Designing a minibinder against the McjB C-terminal domain

The target, a microcin J25-processing protein McjB C-terminal domain-containing protein from Pseudomonadota: MPVSDHMRIEQLEQIASKFRRAIEMVPESSRPVSFEYFPNGSCGDSSLLLGAHFVDLEIAGFEYISGERGCQSEGTWTSHAWLERNGCVIDITADQFSDAPSPVIVADPSPWHYQFERNGAKPSDFRMWNGMGVDFLKPMYSAIKEILEEQSGGMSS

The starting binder, 93 residues long: MKYVKIKQEIKDIEDFVEKLSKYAKVEVYESFDSKKYYVEFEINGFKVKLEILVNKNGVKILMKVPDYDEDDEDIVKELEEAVEKFLEKVQNA

A model of the two together, with the target as the first chain:
Amino acid sequence: MPVSDHMRIEQLEQIASKFRRAIEMVPESSRPVSFEYFPNGSCGDSSLLLGAHFVDLEIAGFEYISGERGCQSEGTWTSHAWLERNGCVIDITADQFSDAPSPVIVADPSPWHYQFERNGAKPSDFRMWNGMGVDFLKPMYSAIKEILEEQSGGMSS
Amino acid sequence: MKYVKIKQEIKDIEDFVEKLSKYAKVEVYESFDSKKYYVEFEINGFKVKLEILVNKNGVKILMKVPDYDEDDEDIVKELEEAVEKFLEKVQNA
Repeated sequence: MPVSDHMRIEQLEQIASKFRRAIEMVPESSRPVSFEYFPNGSCGDSSLLLGAHFVDLEIAGFEYISGERGCQSEGTWTSHAWLERNGCVIDITADQFSDAPSPVIVADPSPWHYQFERNGAKPSDFRMWNGMGVDFLKPMYSAIKEILEEQSGGMSS
Repeated sequence: MKYVKIKQEIKDIEDFVEKLSKYAKVEVYESFDSKKYYVEFEINGFKVKLEILVNKNGVKILMKVPDYDEDDEDIVKELEEAVEKFLEKVQNA
């Protein structure tokens, strides 16, 4: 296995963790409703925002993955979403589940994600989706990018 | 300001959305614990976009501020008031 693959996992984790922290810093008045109780209820939208960020950083190949676990008759059924590229999982909202090993998971592979029955992959960049929701994610994305630029040392003046 | 909370008490969300769909484009997204509506209509030449969330905590309505008006507090306030009046009319129709 090339040494660069090991370095890429650490870099991806740093990027994902910074992105998650930026989401947490967006003021409530600047959030769409899915982010009101972040990370709860935001797994899909968070993944699509991160996907757009990866595209802007020229990190290619990640797809939006959704999956389901649990049993509807027992009231335990739920769904989740994350990004994945060739077995490498990036999930920035895992802590909405009490059994997750950490809030942010960047792993290749991620055994915790085996428990979800996966649906088909979709584009990871929210800007490639069709529907009215795109318009509500654009301002959130802009706010996140402004925060990330401020954190990277002052290109915001 | 990117979003404005629209204060509207909704008595029957399904009846309200049905009435609203006569004037607006509506998309519905359901998840295991909530329902989300995206709504688009026009008031006085302004395109209004709403996000409506329904869950166990109630109904929440969010208006996206148009990009070209987001820094004009007077225009945003007038639009907010017009939207509130329109939604009240729709609900009571």

The site on the target includes a helical patch bearing Met132, Asp135, Phe136 and Pro139, a loop running from Glu28 to Tyr37, and outlying residues around Asp45 and Trp77. The binder faces it mainly with its β-strands. Every structure and binding effect here is a computational prediction, not a measurement. Each design makes one substitution in the template, the best binder so far.

Q: The binder's Phe32, in a loop, rests against the target's Trp77. What does Phe32His do?

A: It is predicted to boost binding, and this design becomes the template. His32 keeps Trp77, adds contact with Thr78, and hydrogen-bonds to Thr78 and Ser79. A ring with polar nitrogens probably suits these hydroxyl-bearing neighbours better than a hydrocarbon ring does.

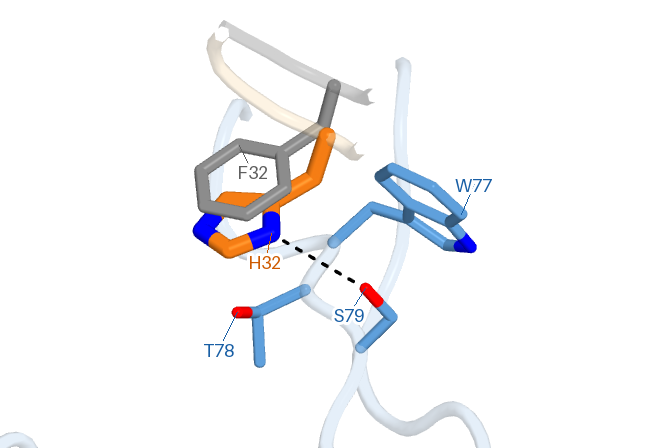
Phe32His beside Trp77, Thr78 and Ser79, with the old side chain gray, the new one orange and target residues blue. Only one of the repeated predictions is pictured each time, with dashes for its possible hydrogen bonds; the text goes by what most predictions agree on, which may be fewer bonds.

Q: Glu27, on the binder's second strand, touches the target's Gly131 and Met132 and hydrogen-bonds to the Met132 backbone. How does Glu27Phe fare?

A: It is far inferior by the score, with no reliable docked structure. Phenylalanine is bulky and cannot make that hydrogen bond, which may explain the result.

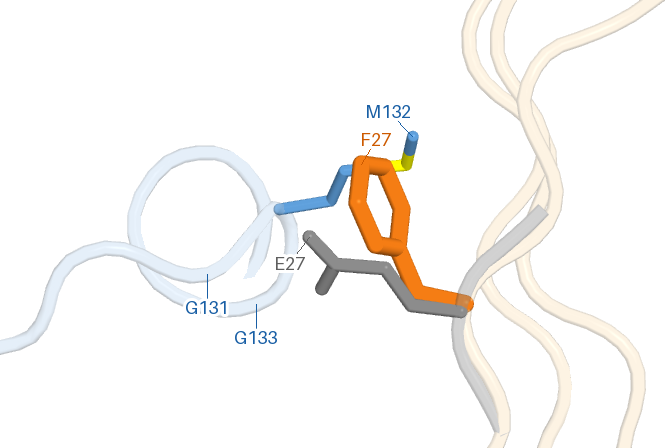
Glu27Phe, overlaid on the template's pose, with target Gly131, Met132 and Gly133.

Q: Glu40, on the binder's third strand, also lies against Met132. What follows from Glu40Leu?

A: Predicted binding diminishes. Leu40 still touches Met132, while a backbone hydrogen bond between the binder's Lys2 and the target's Ser29 disappears. Leucine would seem a natural partner for methionine, and the local contacts do not explain the decline.

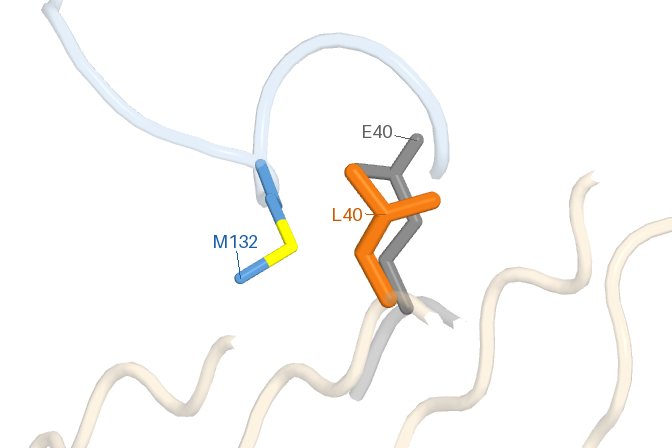
Glu40Leu next to target Met132.

Q: Tyr38, on the same strand, covers the target's Met132, Gly133 and Phe136. What is the effect of Tyr38Ala?

A: The substitution is predicted to be very harmful, and the binder's placement becomes uncertain. A methyl group probably leaves a gap where the ring fills the helix surface.

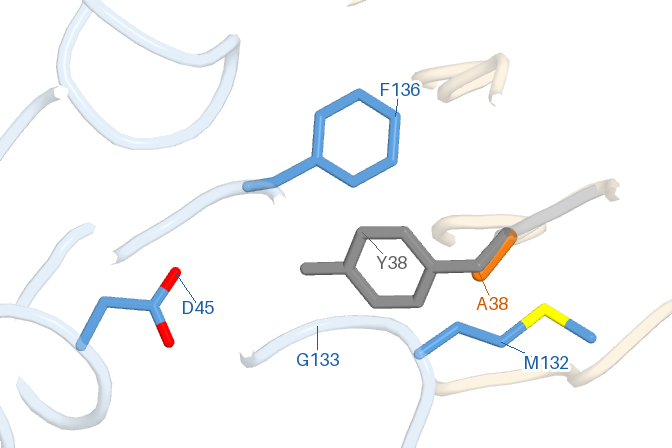
Tyr38Ala, overlaid on the template's pose, with target Asp45, Met132, Gly133 and Phe136.

Q: Lys64, on the binder's fifth strand, lies along the target's Asp135, Phe136 and Pro139. What happens with Lys64Glu?

A: Predicted binding falls sharply, and no dependable pose emerges. A likely cause is repulsion between the new carboxylate and Asp135.

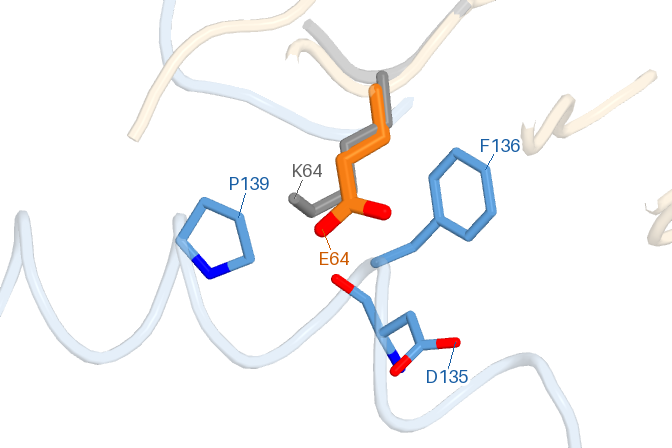
Lys64Glu near target Asp135, Phe136 and Pro139.

Q: The binder's Glu27 still meets Gly131 and bonds to the Met132 backbone. How does Glu27His compare?

A: This design is much inferior by the score and also lacks a convincing pose. Histidine can form hydrogen bonds, but its short, rigid side chain may not reproduce glutamate's geometry or charge.

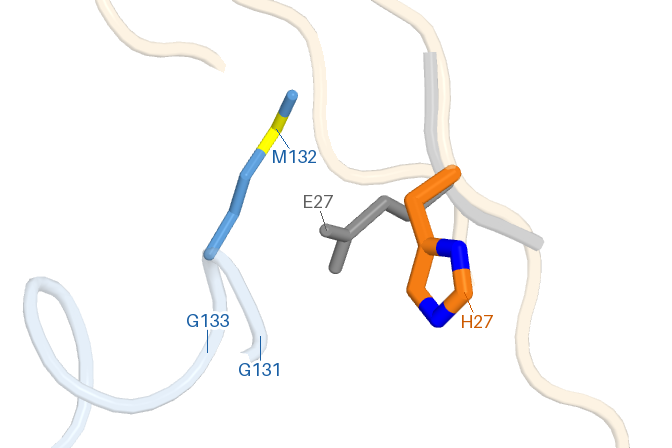
Glu27His, overlaid on the template's pose, with target Gly131, Met132 and Gly133.

Q: Leu62, on the binder's fifth strand, sits against the target's Pro32 and Val33. What does Leu62Lys bring?

A: It brings a large predicted boost to binding, and the template now carries His32 and Lys62. Lysine keeps both contacts and hydrogen-bonds to the backbone of the target's Glu28 and Arg31. Its carbon chain apparently stands in for leucine while its amine reaches the loop's carbonyls. Elsewhere, the binder's Leu53 and Asn57 pick up the target's Tyr37, although Glu51 comes close to the like-charged Asp45.

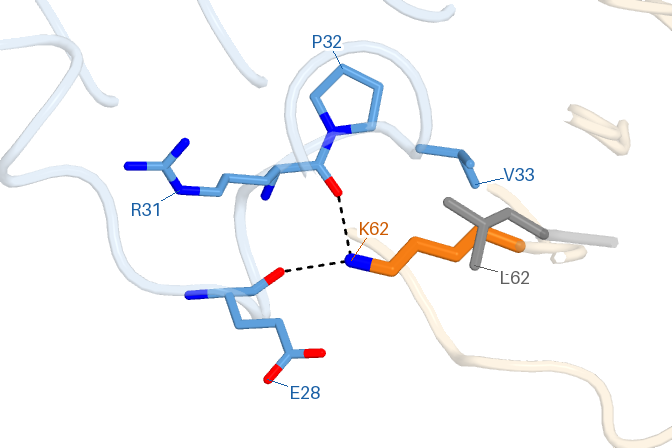
Leu62Lys with target Glu28, Arg31, Pro32 and Val33.

Q: The binder's Lys62 now bonds to the Glu28 and Arg31 backbone and touches Pro32 and Val33. What about Lys62Ile?

A: It is predicted to be harmful. Ile62 touches Pro32, Val33 and additionally Phe136, but lysine's hydrogen bonds vanish, as do backbone bonds from the binder's Lys2 and Tyr3 to Ser29. The extra nonpolar contact seemingly cannot replace the amine.

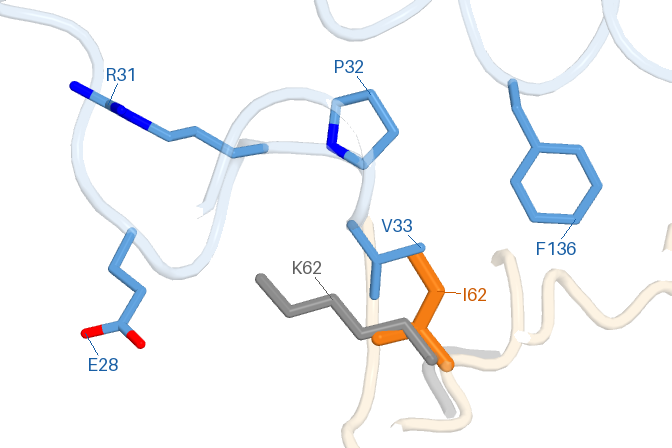
Lys62Ile with target Glu28, Arg31, Pro32, Val33 and Phe136.

Q: The binder's Lys64 borders Asp135, Phe136 and Pro139. How does Lys64Leu perform?

A: The design is superior by the score, so Leu64 joins the template. It keeps Asp135 and Phe136 but leaves Pro139, and the backbone bonds to Ser29 are lost. Leucine may simply fit Phe136 better. With a positive charge evidently dispensable here, glutamate's earlier result more likely reflects its negative charge.

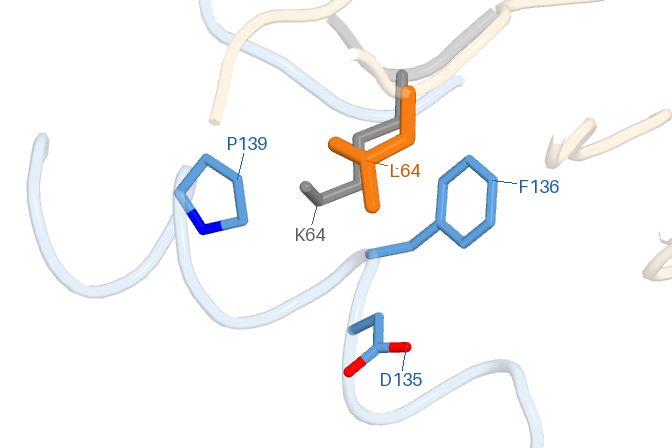
Lys64Leu beside target Asp135, Phe136 and Pro139.

Q: The binder's Glu27 retains its contact with Gly131 and its bond to the Met132 backbone. What comes of Glu27Arg?

A: It is predicted to diminish binding. Arg27 touches Met132 but loses Gly131 and the hydrogen bond, and the salt bridge from the binder's Lys60 to the target's Glu36 also goes. Together with phenylalanine and histidine, this suggests a preference for a carboxylate that accepts a backbone hydrogen bond.

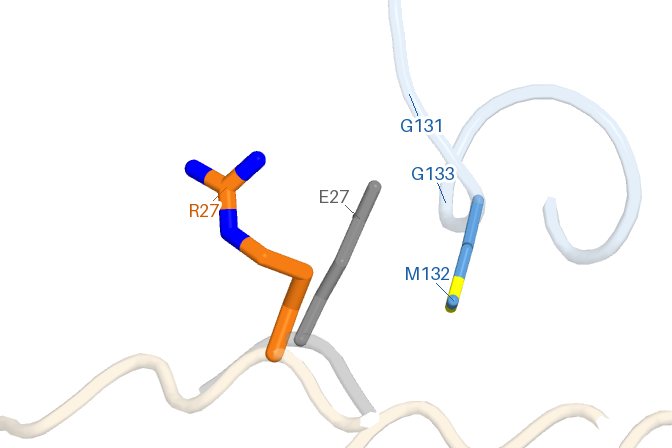
Glu27Arg with target Gly131, Met132 and Gly133.

Q: Leu50, on the binder's fourth strand, only grazes the target's Phe136. What does Leu50Lys do?

A: By the score, it is markedly inferior. Lys50 likewise just brushes Phe136. Other contacts shift, with Tyr3 losing a bond to the target's Met140 backbone and Leu53 leaving Tyr37. Since residues 49 and 51 face the target, residue 50 probably points into the binder's core, where a charge could disturb the fold.

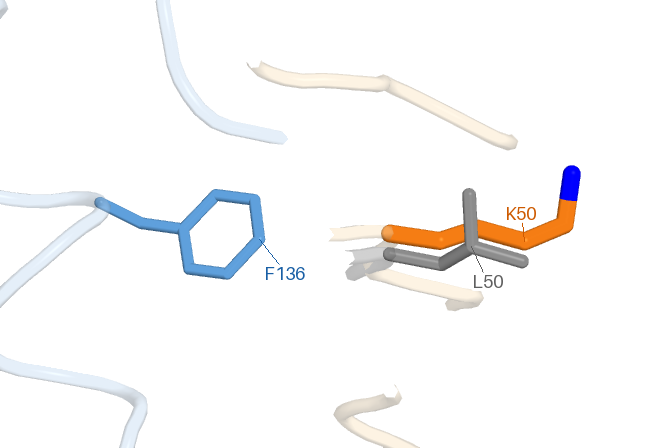
Leu50Lys near target Phe136.

Q: Asp33, in a binder loop, has no consistent contact with the target. What is the result of Asp33Val?

A: It is predicted to be harmless but no real help, so the template stands. Val33 skims the target's Gly41, and the binder's His32 loses its hydrogen bond to Thr78. This position seems too peripheral to matter much.

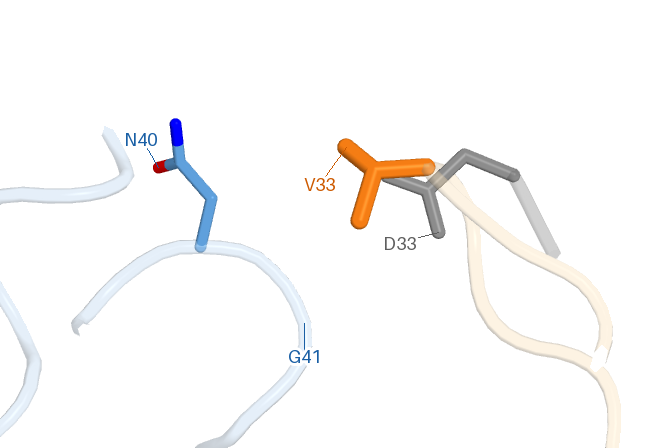
Asp33Val near target Asn40 and Gly41.

Q: Tyr3, on the binder's first strand, touches the target's Ser30, Arg31, Pro32, Phe136 and Pro139, and hydrogen-bonds to the backbone of Phe136 and Met140. How does Tyr3Trp fare?

A: Predicted binding is greatly diminished. Trp3 gains a backbone bond with Ser29 but loses Pro139 and both original hydrogen bonds. The binder's Leu64 shifts from Asp135 and Phe136 to Pro139, and Glu40 leaves Met132. The larger ring, lacking a hydroxyl, probably pushes the sheet out of position.

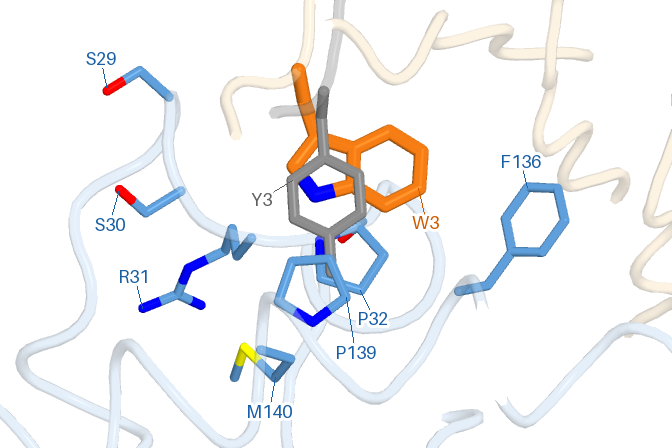
Tyr3Trp with target Ser29, Ser30, Arg31, Pro32, Phe136, Pro139 and Met140.

Q: Lys49, on the binder's fourth strand, forms a salt bridge with the target's Asp135 and touches Phe136. What changes with Lys49Leu?

A: The design is about level by the score, and Lys49 stays. Leu49 gives up the salt bridge and contacts Met132 as well as Phe136, apparently an even trade.

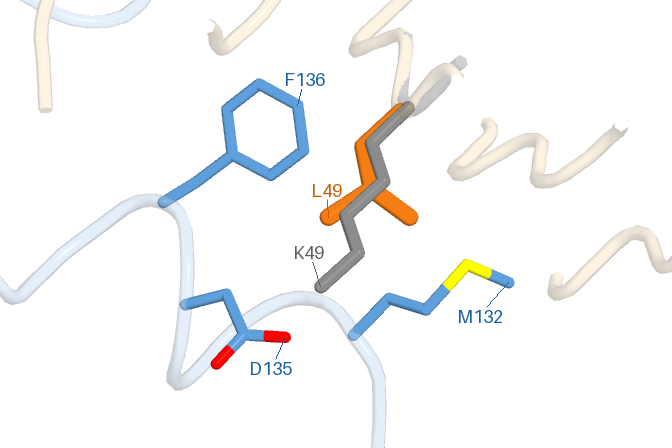
Lys49Leu with target Met132, Asp135 and Phe136.

Q: The binder's Glu40 rests on Met132. What effect does Glu40Val have?

A: It is predicted to be harmful and is not kept. Valine, like leucine, preserves the Met132 contact, so the reason is unclear. Glutamate's charge or reach may matter.

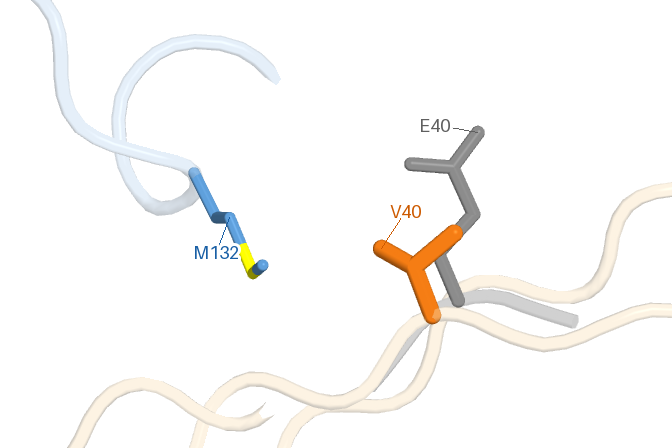
Glu40Val next to target Met132.

The best design combines Phe32His, Leu62Lys and Lys64Leu. It is far superior to the start by the score, and its interface is predicted with confidence.

Its sequence: MKYVKIKQEIKDIEDFVEKLSKYAKVEVYESHDSKKYYVEFEINGFKVKLEILVNKNGVKIKMLVPDYDEDDEDIVKELEEAVEKFLEKVQNA

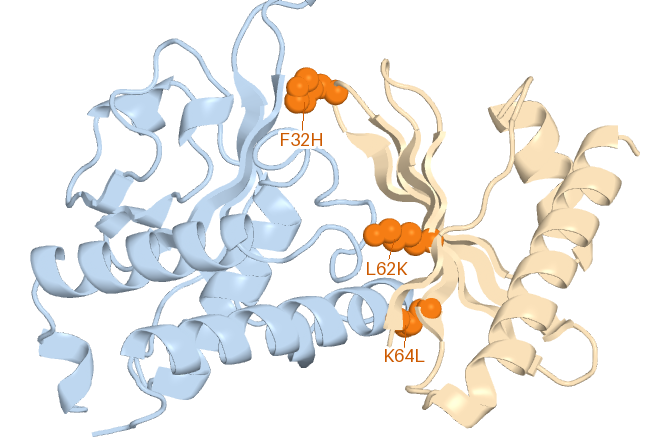
The final complex, with the target pale blue, the binder pale orange and side chains that differ from the start as orange spheres.

The predictions favor a binder that covers the target's Met132 and Phe136 with well-fitted side chains while hydrogen-bonding to exposed backbone. On the binder, that means tyrosine at 3 to span loop and helix, a large ring at 38, glutamate at 27 for the Met132 backbone, and lysine at 62 for the backbone of Glu28 and Arg31. Histidine at 32 suits the Trp77 to Ser79 edge, leucine at 64 suits Phe136, and glutamate is preferred at 40. Position 49 accepts lysine or leucine, and 33 accepts aspartate or valine.

The predictions disfavor a negative charge at 64 beside Asp135, a charge at the probably buried position 50, a bulkier ring at 3, a small side chain at 38, and nonpolar replacements for the preferred residues at 27, 40 and 62.